# Redesigning a minibinder against a chytrid BolA protein

The binder covered a broad surface of the BolA protein from Chytridiomycetes: the edge of a β-sheet, the helical face beside it, and a long N-terminal loop. The sheet edge offered backbone hydrogen bonds, while the helical face mixed nonpolar side chains with polar and charged ones.

Target sequence: MNRITSQISRIRTSLPPHPSRSSHLSNIRSNIISPPSATAGEKAIHEKLLKAFQPTKLAVNDVSGGCGSMYAVLVASPKFKGVSLVKQHRMVTEALQADIKEMHGIQIKTEASS

Starting binder, 75 residues: QLEVRIEVIEMGGAHFLEVIIGDTSFVFPISDPLVNLEELRRVLKEKARRFPASESEKRLFMRIYAIIEEEDAQQ

This is the structural model for those sequences.
Amino acid sequence: MNRITSQISRIRTSLPPHPSRSSHLSNIRSNIISPPSATAGEKAIHEKLLKAFQPTKLAVNDVSGGCGSMYAVLVASPKFKGVSLVKQHRMVTEALQADIKEMHGIQIKTEASS
Amino acid sequence: QLEVRIEVIEMGGAHFLEVIIGDTSFVFPISDPLVNLEELRRVLKEKARRFPASESEKRLFMRIYAIIEEEDAQQ
């Protein structure tokens, strides 16, 4: 087993404009978006996340111009309460792993909602 | 301070490069497990360069590349 491929690397860095507690969120941080005009790929991912997490906020956007190769998702769910951020993101990745392997990449944001 | 975690994970017979930055992560499928820091930097740079991200996140990735390069150069 490769140590690097299994190793957690912690990199601590300071961002001049937005350090650790303040984040400039330029990605999805909006409410659940009901997507009447969503692409088939967006709808499929949206349905999977609805079923898996029963979220209070959910957004799914194809950020590749409709090609289905890159997505950004926001999932706010009570299932994330008491769960570390790392595990929250891992749970989303697990739910979407079959879809992600057909993508170039995905951005995932999670919130523990009440 | 913003903590960054970089990990290669395996799920369902596929490998993924996961970069966790605060409450956000980026996940990229990769074809092979990464075996050294130079390969990690190269693959991450290629994957993240093509992914649209905020300007602050792009600057953060540039810093991450430099840190990996420094660690690879130090023996």

All structures and outcomes here were computed, by comparing predicted interfaces, and none was measured.

In the starting model, the binder's third strand paired with target I106 and I108. Its first two strands lay across the helical face from target V86 to K101, and its N-terminus and helices met the target's long loop. Each design was made from the running best and compared with it.

## Design 1: E7Y and F51Y

Tyrosines at binder positions 7, in strand 1, and 51, in a loop, gave a predicted loss. E7 had formed a salt bridge with target R90, whereas Y7 leaned on target Q7. F51 had nestled among target V63, M70, G105, I106 and Q107, but Y51 touched only M70 and H104. Either the lost charge or the added hydroxyl at 51 could have been responsible.

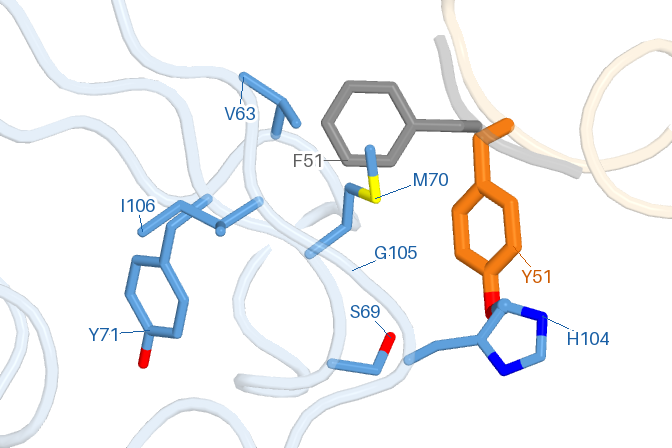
F51Y, with the old side chain in gray, the new one in orange, and target residues including V63, M70 and H104 in blue. Here and below, any dashes link polar atoms that lie close in one sampled model; only those that persist from model to model count as bonds in the text.

## Design 2: S25A and I67A

Computed binding went up with S25A in strand 3 and I67A in helix 2. A25 kept serine's contact with target H89 and its backbone hydrogen bond to target I108, so the hydroxyl appeared dispensable. Position 67 moved from target I11 to T13, and binder L40 gained a contact with target I8. Neither change was tested alone, and both were carried forward in the new running best.

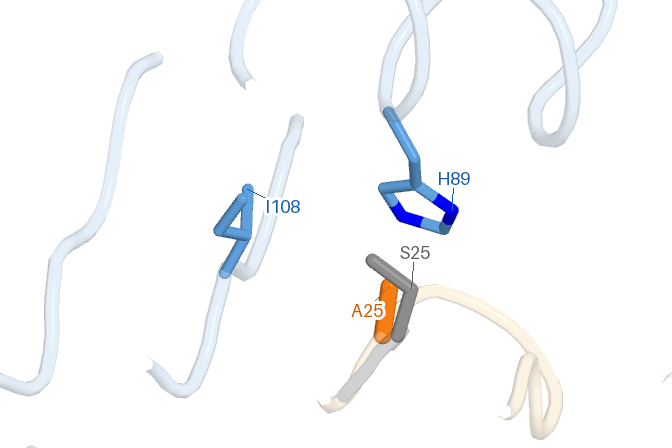
S25A beside target H89 and I108.

## Design 3: L37V

L37V, in helix 1, made a much poorer predicted binder. Leucine had rested against target I8, while the shorter valine only grazed target Q7. Binder D23 also lost its backbone hydrogen bond to target T110. Valine probably lacked the reach for this nonpolar contact, and its β-branching is less suited to a helix.

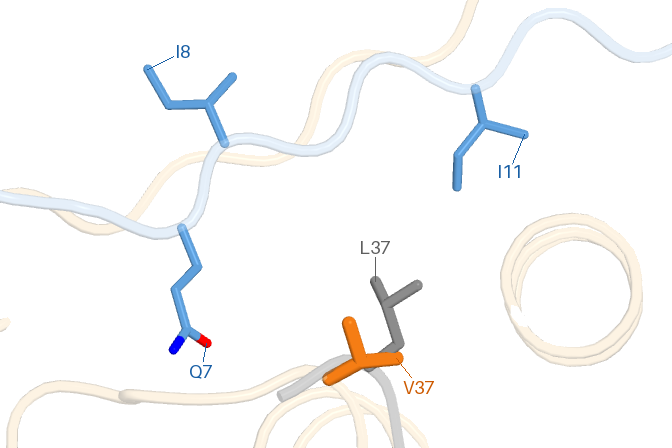
L37V with target Q7, I8 and I11.

## Design 4: I9V and T24S

Trimming a methyl group at each of two sites, I9V in strand 1 and T24S in strand 3, brought a large predicted loss. I9 had lain against target R90, but V9 had no lasting contact. S24 replaced threonine's packing against target Q107 with a hydrogen bond. Lost packing was a plausible cause, though the two changes could not be separated.

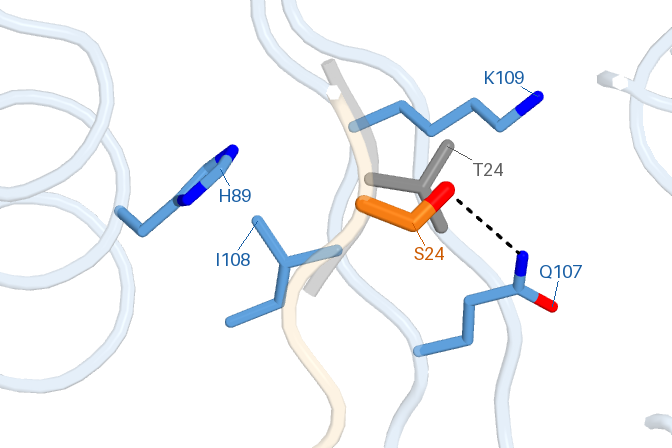
T24S near target Q107, I108 and K109.

## Design 5: G22V and F51P

With the loop changes G22V and F51P, the binder was predicted to bind far more weakly. Position 22 stayed at the fringe, brushing target L85. P51 gave up the whole phenylalanine site around target V63, M70 and I106, and the binder shifted on the target. Removing the ring seemed the likelier cause, although replacing a flexible glycine may also have strained its loop.

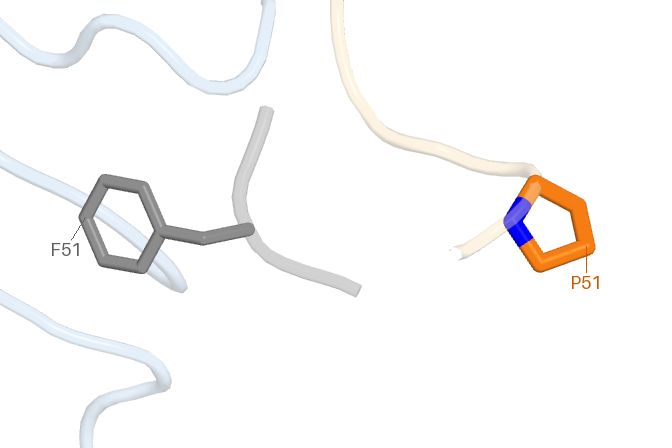
F51P, with the old binder laid onto the new pose and no target residue close enough to be drawn.

## Design 6: K47D

Computed binding went down when K47D reversed a charge in helix 1. K47 had touched target H104 and made a backbone hydrogen bond to it. D47 held no stable contact, and the binder settled into a different pose. Aspartate was perhaps too short to take over from lysine, and a new salt bridge from binder E57 to target K109 evidently did not compensate.

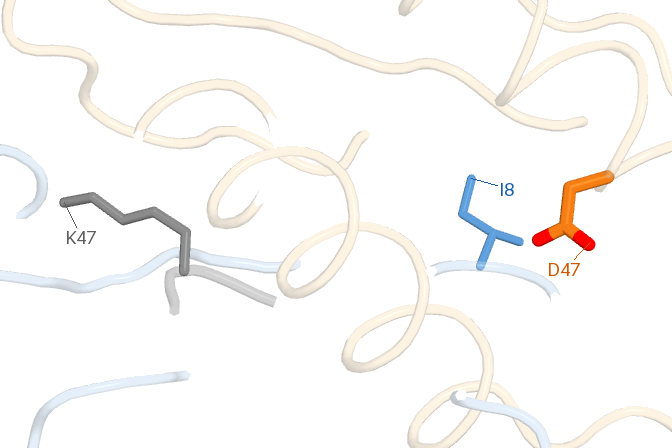
K47D and target I8, with the old binder laid onto the new pose.

## Design 7: T24L

T24L, in strand 3, left predicted binding about level. Leucine kept the contact with target Q107 and also reached K109, while binder L2 and L60 lost touch with target H18. The position appeared to have room for a larger nonpolar side chain without rewarding it, and T24 was retained.

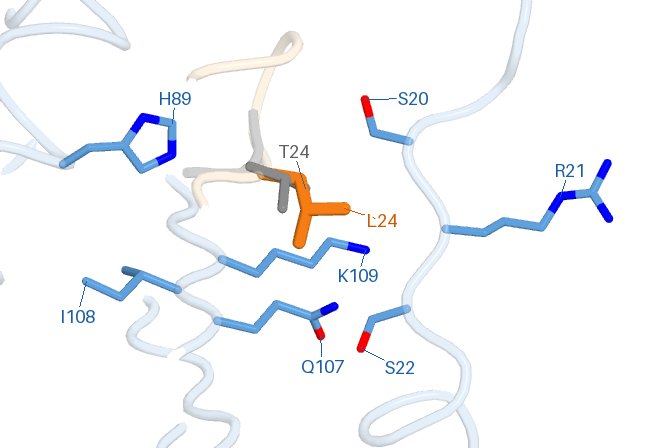
T24L with target residues including H89, Q107 and K109.

## Design 8: L37F

A larger residue in helix 1, L37F, was expected to hurt. Phenylalanine preserved leucine's contact with target I8 and added Q7, yet the backbone bond from binder D23 to target T110 disappeared, as it had with valine. Since both a smaller and a larger residue fared worse, leucine's shape probably mattered more than nonpolar bulk.

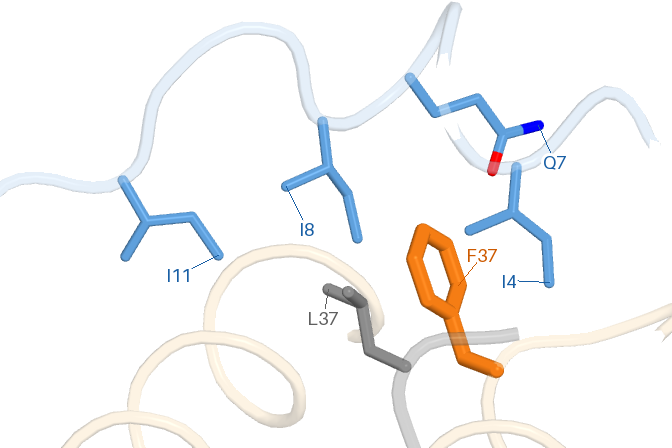
L37F among target I4, Q7, I8 and I11.

## Design 9: I20N

The strand 2 change I20N produced a predicted gain. Asparagine still lay against target V86, as isoleucine had, and added a hydrogen bond to target H89. Nearby, binder E18 gained packing against target R90 and a hydrogen bond to target T93. An amide seemed to suit this partly polar helix face, adding a bond without giving up the existing contact. The running best now carried I20N, S25A and I67A.

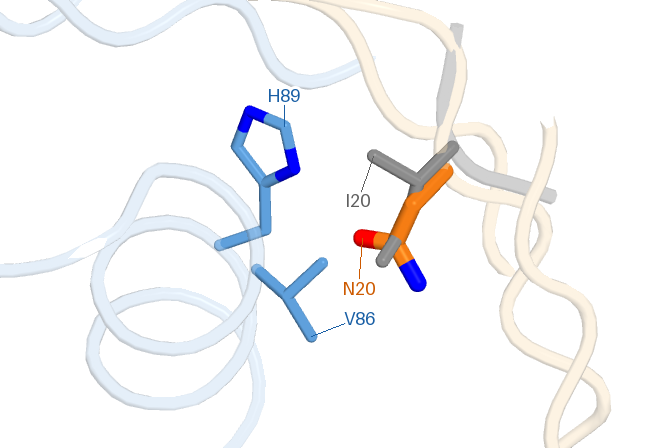
I20N beside target V86 and H89.

## Design 10: E3P and R5T

Computed binding hardly moved with E3P in the N-terminal loop and R5T in strand 1. Proline lost the salt bridges from E3 to target R10 and R12. Threonine, which only skimmed target V86, removed a positive charge that had sat close to R10. Lost attraction and relieved repulsion may have cancelled, and neither change was kept.

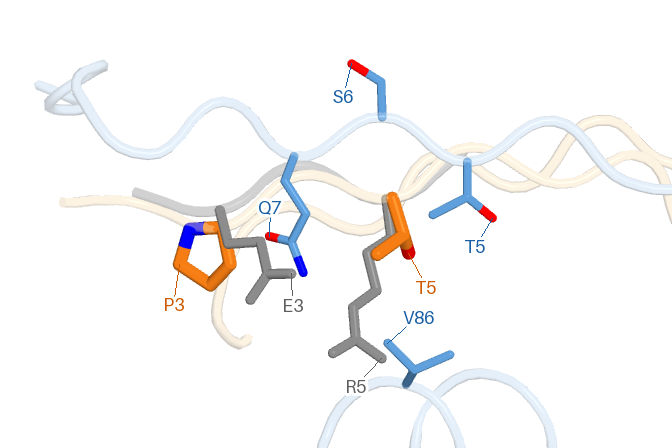
R5T and E3P with target T5, S6, Q7 and V86, the old binder laid onto the new pose.

## Design 11: E18F and K47H

Combining E18F in strand 2 with K47H in helix 1 sent computed binding sharply down. F18 lay against target H89 and R90 but could not reproduce glutamate's salt bridge to R90 or hydrogen bond to T93. Binder I9 and M11 also lost contact with R90. H47 touched target H104 without the earlier backbone hydrogen bond. Polar interactions were lost at both sites, so either could have contributed.

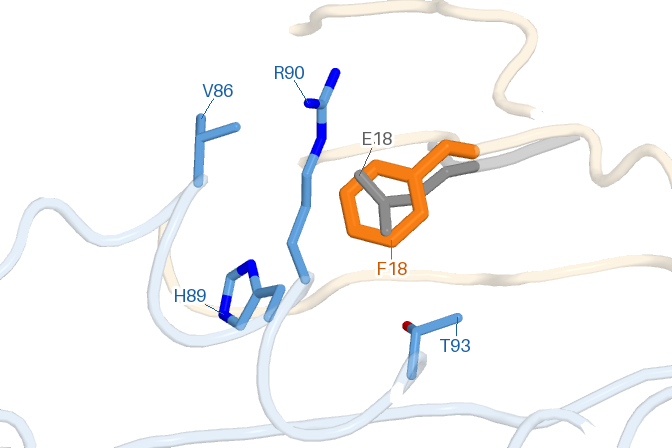
E18F facing target V86, H89, R90 and T93.

## Design 12: A14S and S31R

A14S in strand 2 and S31R in a loop were together expected neither to help nor to hurt. Serine made lighter contact with target K101 than alanine had, and position 31 had no persistent partner before or after. Both sites seemed peripheral, and the running best stayed the same.

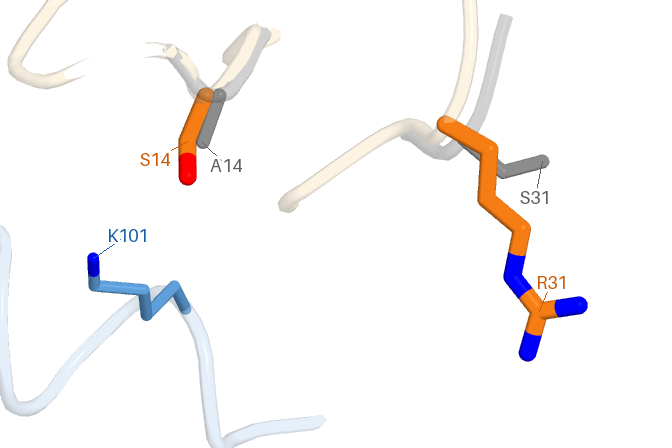
A14S and S31R with target K101.

## Design 13: A14S and F26H

Pairing A14S with F26H, in strand 3, caused a large predicted loss. S14 again only brushed target K101. H26 kept phenylalanine's contact with target Q107, while binder E18 lost its packing against target R90. Because A14S had been tolerated in the previous design, suspicion fell on F26H.

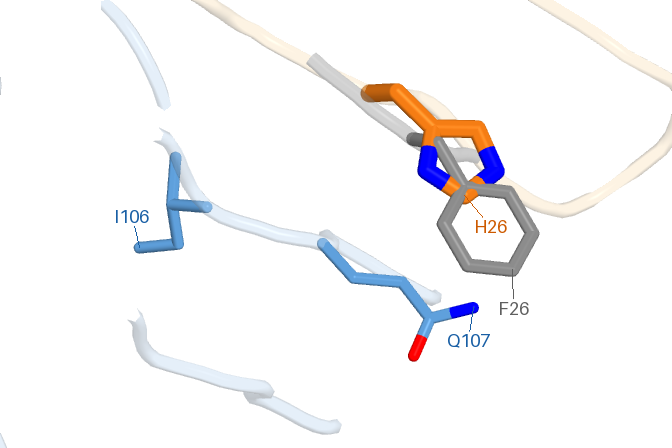
F26H next to target I106 and Q107.

## Design 14: M11A and F26H

The binder with M11A, in strand 1, and F26H was predicted to bind much more weakly. Methionine had stretched across target R90, T93, E94 and Q97, whereas alanine reached only Q97. H26 again stayed against target Q107. Uncovering the helix could have been costly, but with F26H present, the share due to M11A was unknown.

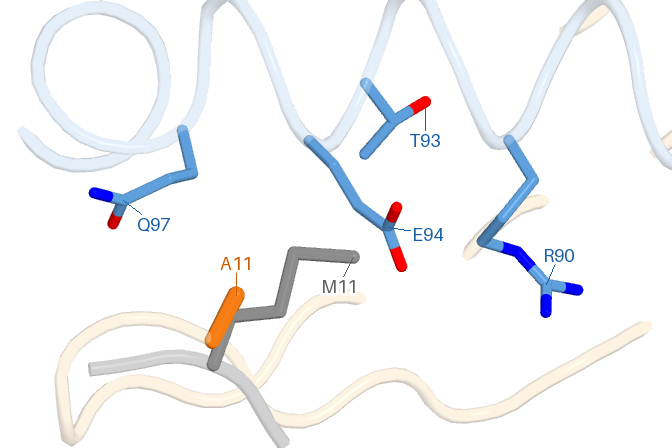
M11A opposite target R90, T93, E94 and Q97.

## Design 15: V35L and K47N

A far poorer predicted binder resulted from V35L in a loop and K47N in helix 1. V35 had scarcely reached target I4, and L35 formed a backbone hydrogen bond with it. N47, however, lost the bond to target H104 and only grazed H104 and M70. This fitted the earlier losses involving position 47, although V35L could not be cleared.

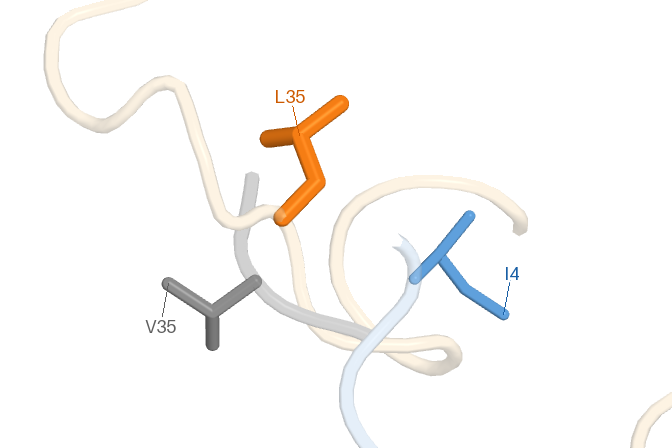
V35L and target I4, with the old binder laid onto the new pose.

## Design 16: R5Y

R5Y, in strand 1, made little difference to predicted binding. Tyrosine removed the like-charge pairing with target R10, lay against R10 and V86, and hydrogen-bonded to target R12. These contacts looked favorable and did not explain the flat result. R5 was retained.

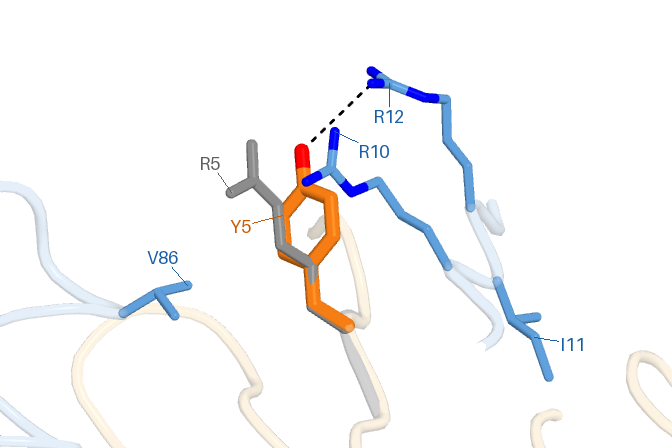
R5Y with target R10, I11, R12 and V86.

## Design 17: E7Y and F26L

E7Y in strand 1 with F26L in strand 3 gave a predicted loss. Y7 traded the salt bridge to target R90 for contacts with target T5, Q7 and V86, including a hydrogen bond to Q7. New backbone bonds also joined binder I6 and V8 to the target's long loop. L26 still touched target Q107. The added contacts apparently did not make up for the missing charge, the missing ring at 26, or both.

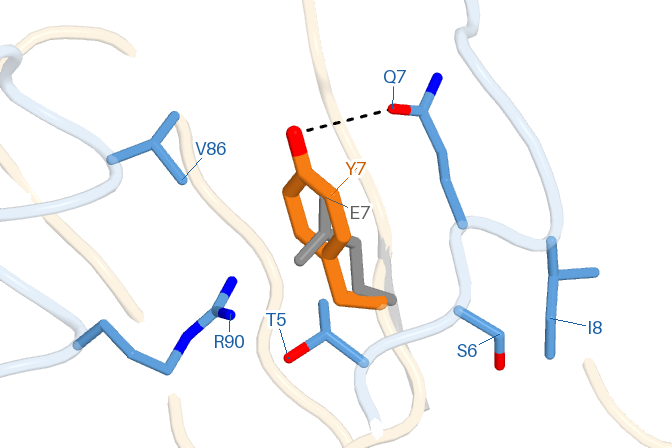
E7Y with target residues including Q7, V86 and R90.

## Design 18: F26H

On its own, F26H drove computed binding steeply down. Histidine met target Q107 just as phenylalanine had, and binder P29 lost contact with target I100, so the contacts explained little of the drop. The more polar ring may have disturbed packing within the binder. This change alone could have accounted for the large losses in designs 13 and 14.

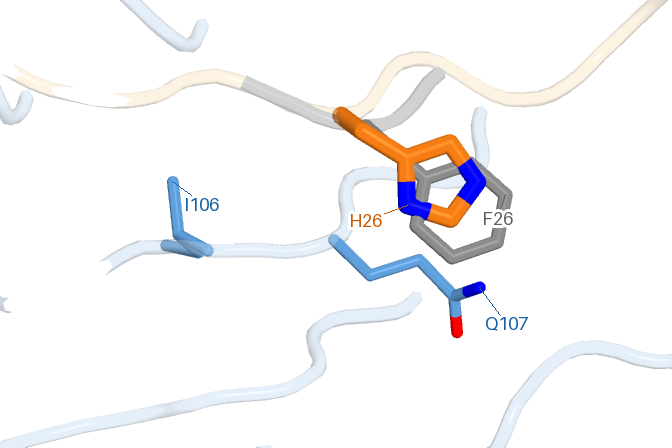
F26H with target I106 and Q107.

## The final design

The best design overall was design 9, which carried I20N, S25A and I67A. It was predicted to bind far more tightly than the starting binder, and its interface was modelled with confidence.

Final sequence: QLEVRIEVIEMGGAHFLEVNIGDTAFVFPISDPLVNLEELRRVLKEKARRFPASESEKRLFMRIYAAIEEEDAQQ

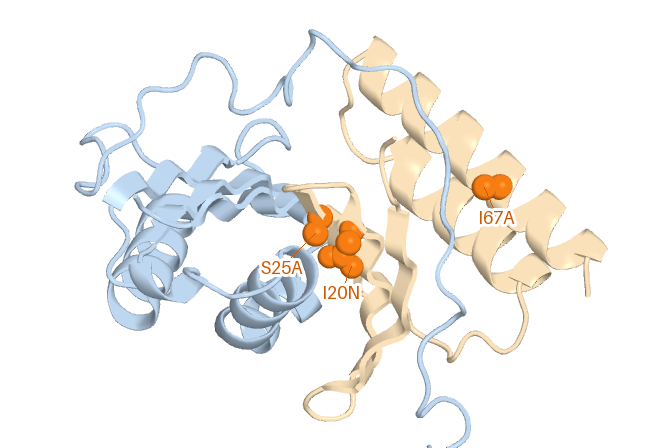
The whole final complex, with the target in pale blue, the binder in pale orange, and the side chains changed by I20N, S25A and I67A as orange spheres.

## What this target wants from a binder

The predictions favored a binder strand paired with the target's sheet edge, through the backbones of binder A25 and V27 and target I108 and I106. A small side chain sufficed at binder position 25, while position 26 strongly preferred phenylalanine to histidine.

On the helical face, they favored polar partners alongside nonpolar cover. Binder N20 bonded to target H89, the only gain traced to a single change. Acidic E7 and E18 paired with target R90, while binder I9, M11 and F16 covered the stretch from target R90 to K101. Elsewhere, the models preferred leucine at binder position 37, lysine at 47 beside target H104, and phenylalanine at 51 against target V63 and M70. Support for positions 7, 9, 11, 18 and 51 came only from paired changes, and F16 was never varied.

The predictions argued against removing the acids near target R90, resizing binder L37, or replacing binder F26, K47 or F51. Extra contacts with the target's N-terminal loop did not reliably raise computed binding.